# Binder mutants against an Actinomycetes FAD-binding domain-containing protein

The target is an FAD-binding domain-containing protein from Actinomycetes.

Target sequence: MITGLDVRYPAGDHPLAGRRVPDATLKTAHGATRVHELLHAARPVLLNLSGNTEVTAAGWTDRVDVVEARSEHDYWPVPVVGEVDAPAALLIRPDGHVAWVADADVPPDVPALRTALSTWFGPAKTVTP

Starting minibinder sequence: QHYYLFKGWSKKEVKEFLNKFIENYKKFENYKEKLKEIFKGFYENYPEYREIILKRYKKEFLQ

All structures and binding effects described here are predicted by computer, and none comes from an experiment.

## 1. Y25L

The Y25L mutant is a poorer predicted binder than the starting design, which remains the baseline. Y25, in the binder's first helix, rests against target P94 and F121 and hydrogen-bonds to the backbone of target W120. Leucine keeps no lasting contact with the target. It is still hydrophobic, but probably lacks both the reach of the ring and the hydroxyl needed here.

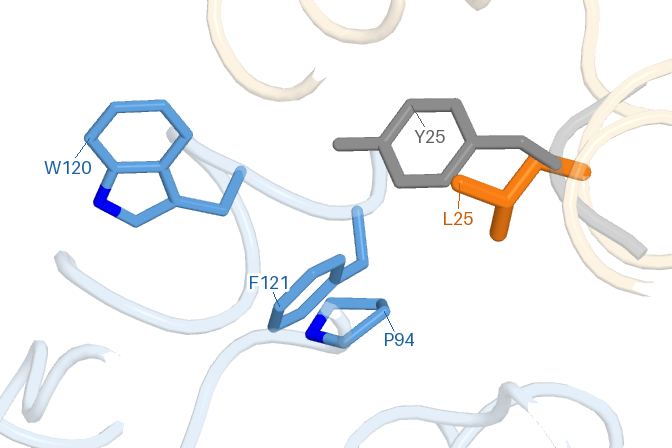
The Y25L swap near target P94, W120 and F121, with the old side chain in gray, the new one in orange and target residues in blue. Throughout, dashed lines are the polar contacts of just the one model drawn; the description keeps to bonds found in a majority of the models.

## 2. H2R

H2R is predicted to be harmless, with no real gain, so the baseline stands. This loop position near the binder's N terminus hydrogen-bonds to target D23, backbone to backbone, both before and after the swap. A bond between main chains needs no particular side chain, which may explain the indifference.

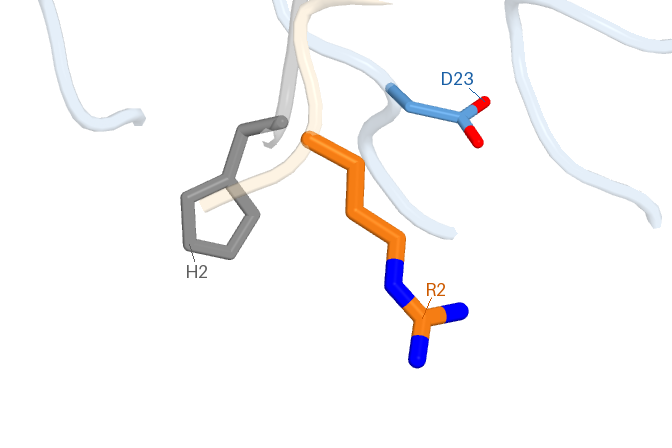
The H2R swap beside target D23.

## 3. F28V

Swapping F28 for valine gives a better predicted binder, and F28V becomes the baseline. In the loop after the binder's first helix, phenylalanine lies against target P44, R63 and F121, whereas valine touches only F121. The lost contacts do not explain the gain, but a compact hydrophobic group may settle beside F121 more easily than a large ring.

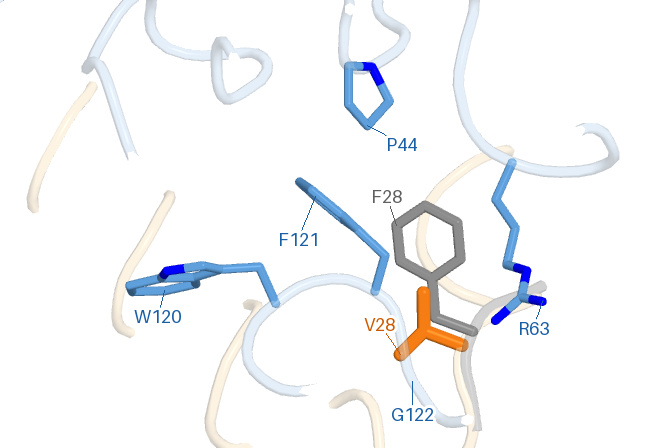
The F28V swap among target P44, R63, W120, F121 and G122.

## 4. K27R

The K27R swap is predicted to be tolerated, leaving binding about level, and is not kept. Binder K27, in the first helix, holds a positive charge close to target R43, and arginine preserves that potential repulsion. Elsewhere, binder H2 gains a backbone bond with target D23, and binder Y3 meets target P22 and bonds to the P77 backbone, without evident benefit.

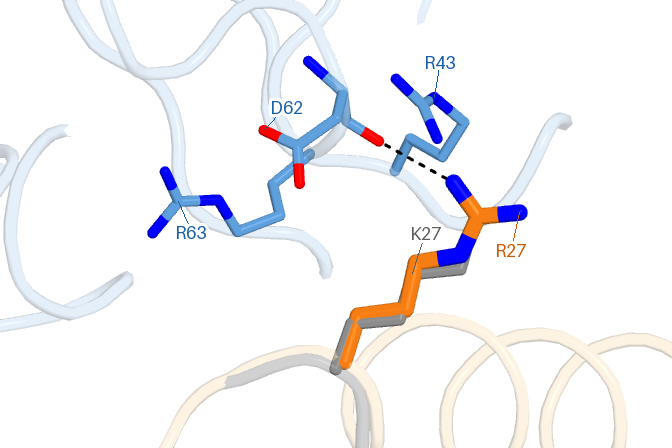
The K27R swap near target R43, D62 and R63.

## 5. Y25V

Y25V is predicted to be very damaging, and the baseline keeps its tyrosine. Valine gives up the hydrogen bond to the target W120 backbone and the contact with target F121, while binder E29 parts from target P123. Binder V28 and N45 pick up target R63 and H97, respectively, which does not compensate. As with leucine, a shorter aliphatic side chain seems unable to do tyrosine's job.

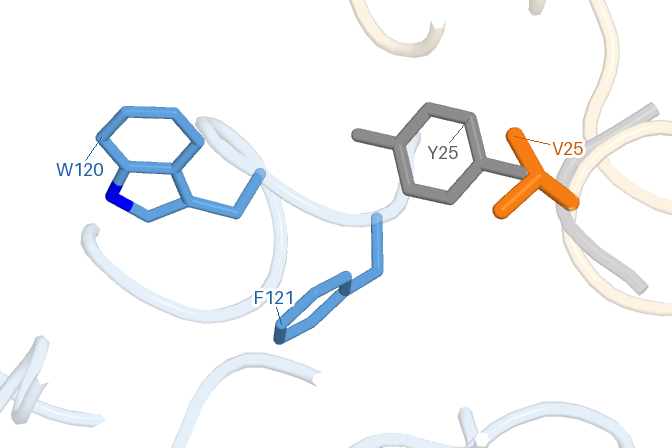
The Y25V swap beside target W120 and F121.

## 6. F17L

With F17L, the design is a poorer predicted binder, so the swap is dropped. Binder F17 sits in the first helix against target H40 and A42. Leucine touches the same residues, although binder N24 loses target R43. The contacts say little about the decline, but a flat ring may cover this patch better than a branched chain.

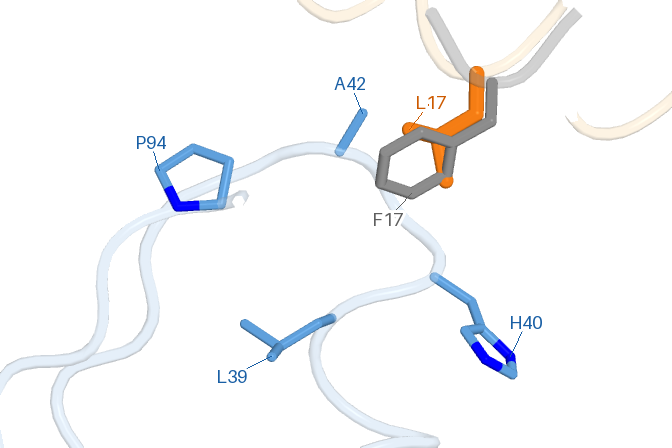
The F17L swap near target L39, H40, A42 and P94.

## 7. V28M

V28M is predicted to be harmful, and valine stays. Methionine keeps the contact with target F121 and extends to target R63, as the original phenylalanine did. Along the first helix, binder K20 trades its contact with target A42 for a hydrogen bond to the target H40 backbone, and binder N24 loses target R43. The longer side chain may be nudging this helix out of its preferred seat.

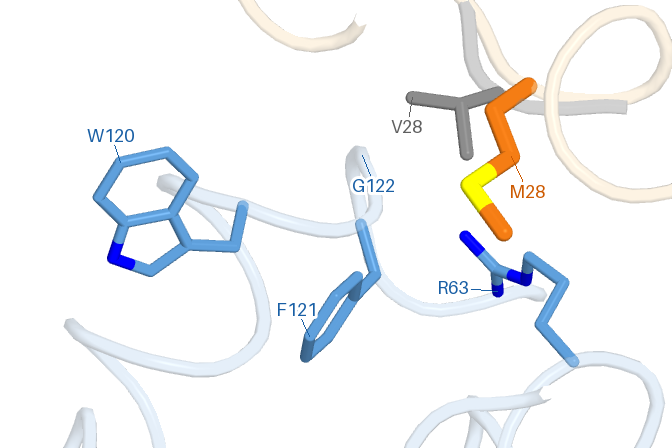
The V28M swap among target R63, W120, F121 and G122.

## 8. Y4S

Y4S is predicted to be advantageous and joins F28V in the baseline. Whether tyrosine or serine, this residue in the binder's N-terminal loop only grazes target R20 and H36. The visible change is at binder N45, which gains contact with target V7 and H97. Removing a bulky, little-used ring may let the binder settle differently, though the local contacts offer no direct explanation.

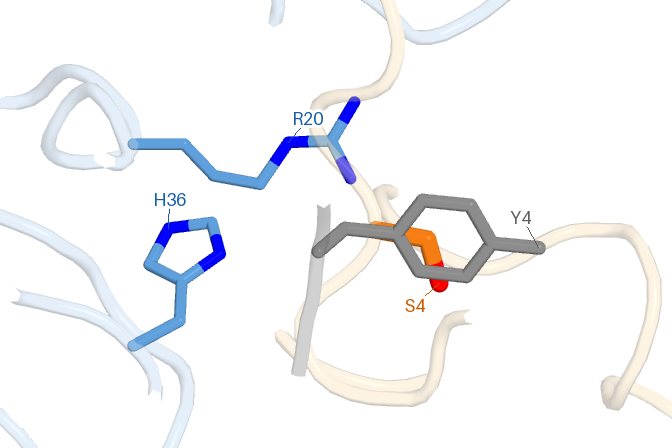
The Y4S swap near target R20 and H36.

## 9. L5M

The L5M mutant is a better predicted binder, making F28V/Y4S/L5M the baseline. From the N-terminal loop, leucine leans on target H36, L39 and H40. Methionine keeps H36 and L39, exchanges the H40 packing for target D95, and retains the backbone hydrogen bond to H40. Its flexible, unbranched chain may fit better between this target helix and the D95 loop. The gain comes even though binder Y3 loses its bond to target R20, and binder N45 loses its contact with target V7 and its bond to H97.

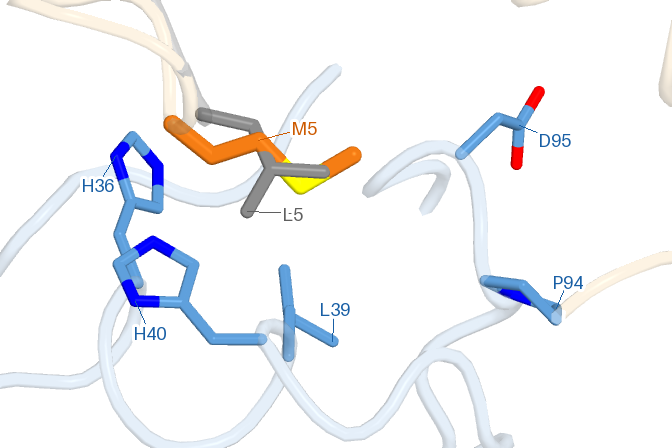
The L5M swap among target H36, L39, H40, P94 and D95.

## 10. V28M

On the updated baseline, V28M is predicted to be strongly harmful and is again discarded. Methionine once more spans target F121 and R63. Binder N45 recovers its hydrogen bond to target H97, and binder K27 moves away from the like charge of target R43, yet neither rescues the mutant. The same direction on both backgrounds suggests that a long side chain suits position 28 poorly.

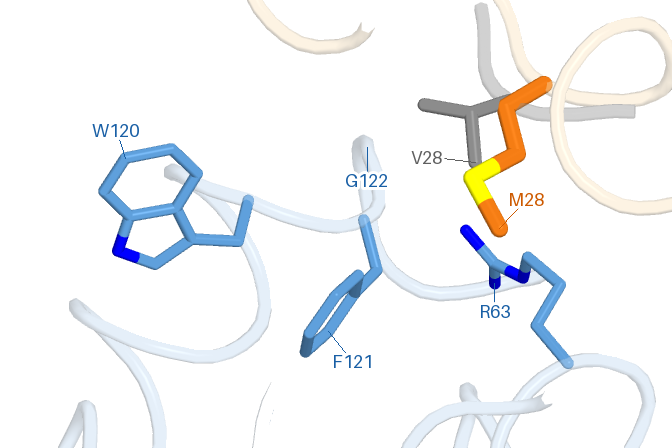
The V28M swap on the updated baseline, with target R63, W120, F121 and G122.

## 11. E29Y

Replacing E29 with tyrosine yields a poorer predicted binder, so the baseline is unchanged. In the loop between the binder's helices, glutamate lies against target P123, perhaps using the nonpolar stretch of its side chain. The stiffer tyrosine finds no consistent partner on the target. A regained hydrogen bond between binder N45 and target H97 does not offset the loss.

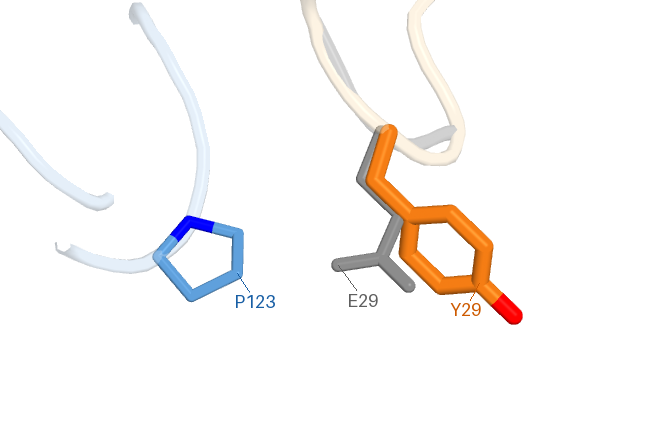
The E29Y swap beside target P123.

## 12. E44Y

E44Y is predicted to be harmless but no improvement, and it is not carried forward. In this baseline, binder E44 in the second helix makes no persistent contact with the target, and neither does tyrosine. With neither side chain engaged, exchanging a charge for a ring apparently matters little.

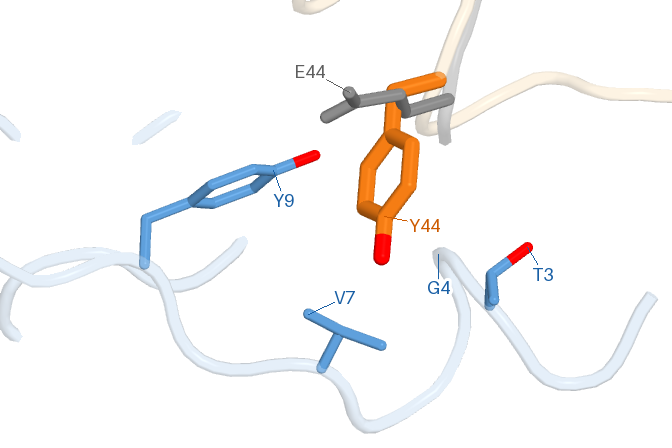
The E44Y swap near target T3, G4, V7 and Y9.

## 13. F17W

The F17W swap is predicted to be damaging, and phenylalanine is retained. Tryptophan keeps target H40 and A42, adds a hydrogen bond to the target L39 backbone and reaches target P94. Binder N45 also gains target V7, but binder F42 loses its hold on P94. The larger ring may crowd out its neighbor, so extra contacts at one position need not improve the whole interface.

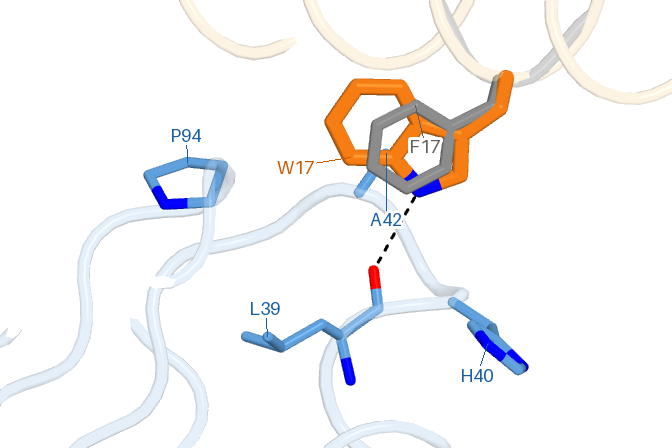
The F17W swap near target L39, H40, A42 and P94.

## 14. E29N

E29N makes a much poorer predicted binder and is set aside. Asparagine loses target P123 and only brushes target F121, while binder V28 picks up target R63. Both replacements at position 29 give up the proline contact, which suggests that glutamate's length and flexibility are useful. A role for its negative charge is also possible, since both swaps remove it.

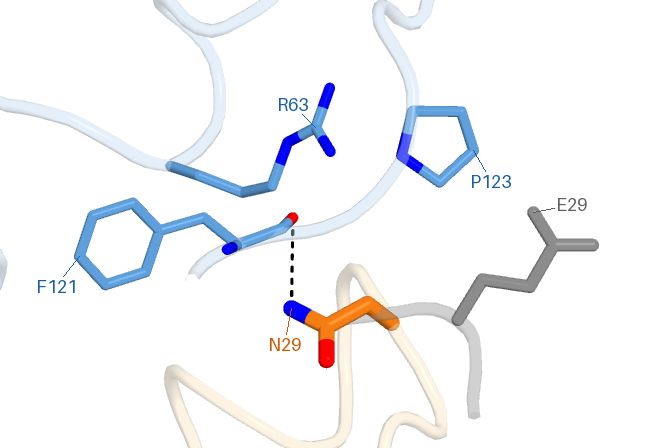
The E29N swap near target R63, F121 and P123.

## 15. F17M

Methionine in place of F17 is predicted to be highly damaging, and the baseline holds. It touches target A42 but no longer target H40. Binder K27 also moves away from target R43, with no apparent rescue. Alongside the leucine and tryptophan mutants, this suggests that the patch prefers a ring of phenylalanine's size, and that being hydrophobic is not enough.

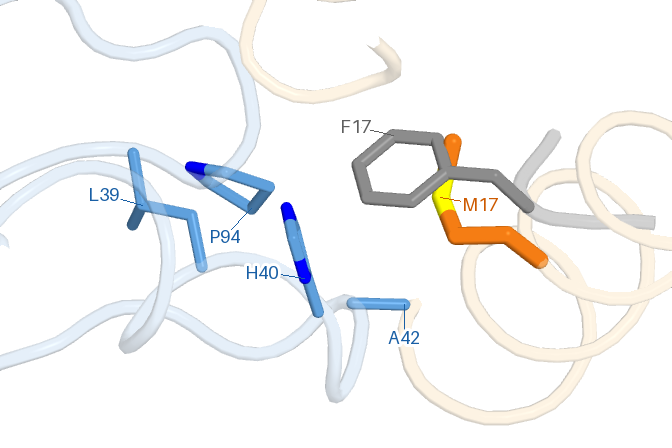
The F17M swap near target L39, H40, A42 and P94.

## 16. Y46E

Y46E is predicted to be tolerated, with binding about the same, so tyrosine remains. In a loop after the binder's second helix, Y46 lies along target R20 and hydrogen-bonds to the target D95 backbone. Glutamate replaces these interactions with a salt bridge to R20. Binder Y3 and N45 also regain hydrogen bonds to target R20 and H97, respectively, and binder K27 leaves target R43. The trade seems roughly even, as arginine can partner either a ring or an acid.

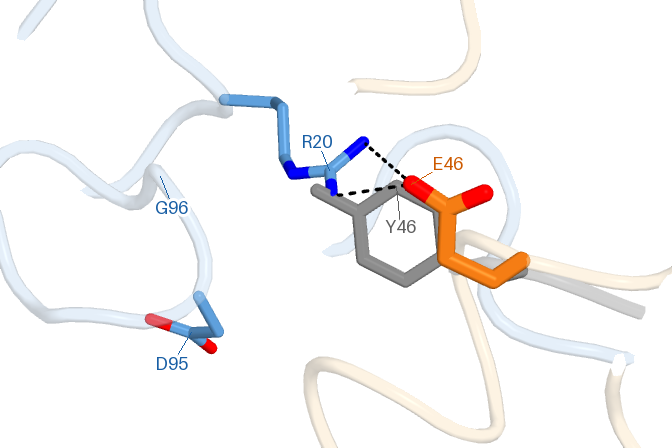
The Y46E swap near target R20, D95 and G96.

## 17. F21Y

The F21Y mutant is a far poorer predicted binder and is not adopted. Either ring, projecting from the binder's first helix, meets target P94. Elsewhere, binder E29 loses target P123, while binder V28, E44 and N45 gain target R63, Y9 and V7, respectively. These shifts do not readily account for so large a drop. Possibly the added hydroxyl lands in a snug, nonpolar space without a hydrogen-bonding partner.

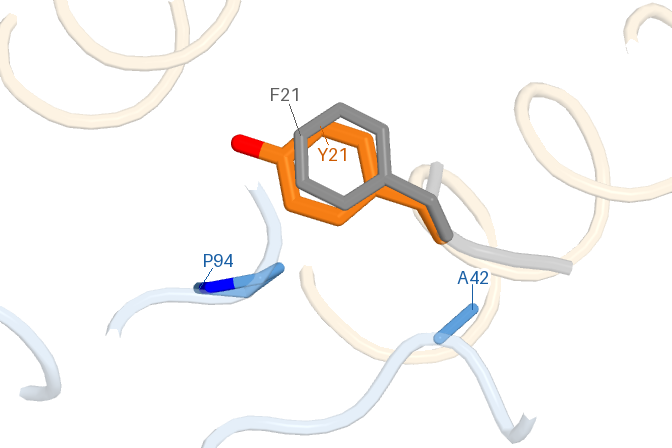
The F21Y swap beside target A42 and P94.

## 18. V28A

V28A is predicted to be harmful, so valine stays in the baseline. Alanine no longer holds target F121, and neighboring binder E29 loses target P123. Binder N45 engages target V7 and H97, and binder K27 moves off target R43, but these changes fall short. Position 28 seems to have a size optimum, with alanine too small and methionine and phenylalanine too large.

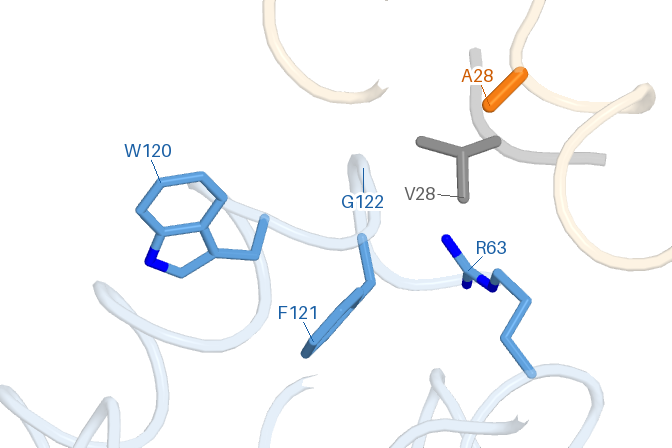
The V28A swap among target R63, W120, F121 and G122.

## 19. E37R

E37R is predicted to be severely damaging and is left out. Binder E37, in the second helix, rests against target W120. With arginine, the model cannot place the binder reliably, so no new contacts can be described. Reversing the charge may be unfavorable at a site that includes target R93, and the extra length may also interfere, but both explanations are tentative.

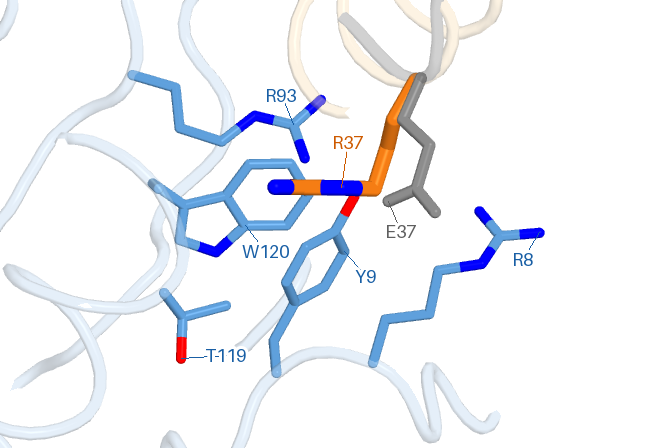
The E37R mutant laid onto the earlier design's pose, with target R8, Y9, R93, T119 and W120.

## The final design

The best design is Y4S/L5M/F28V. It is a far better predicted binder than the starting design, and its interface is modelled with confidence.

Final sequence: QHYSMFKGWSKKEVKEFLNKFIENYKKVENYKEKLKEIFKGFYENYPEYREIILKRYKKEFLQ

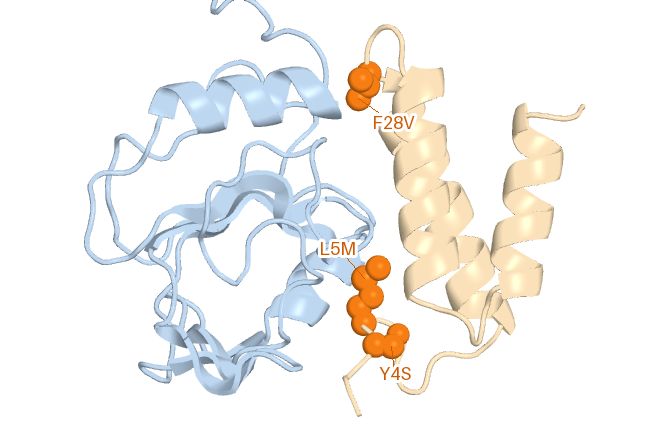
The whole final complex, with the target in pale blue, the binder in pale orange and the side chains that differ from the start as orange spheres.

## What this target wants from a binder

The predictions favor closely fitted, largely nonpolar contacts with three parts of the target: the stretch from H36 to A42, the P94 and D95 loop, and the segment from T119 to P123.

On the binder's first helix, they favor phenylalanine at 17 against target H40 and A42, phenylalanine at 21 against target P94, and tyrosine at 25, whose ring meets target F121 and whose hydroxyl can bond to the W120 backbone. The following loop does best with a compact valine at 28 beside target F121 and glutamate at 29 against target P123. On the second helix, glutamate is preferred over arginine at 37, next to target W120. Near the binder's N terminus, a small serine at 4 and a flexible methionine at 5 are favored, the latter reaching target H36, L39 and D95.

Binder W9, K20, N24, K34, I38, F42 and N45 also contribute to the modelled interface, but their preferences are untested. Positions 2, 27, 44 and 46 each accept the one swap tried, with either a ring or an acid at 46 able to partner target R20.

The predictions argue against aliphatic replacements at 17 or 25, tryptophan at 17, an added hydroxyl at 21, side chains larger or smaller than valine at 28, tyrosine or asparagine at 29, and charge reversal to arginine at 37. Extra contacts alone are a poor guide here, and the fit of each side chain appears to matter more.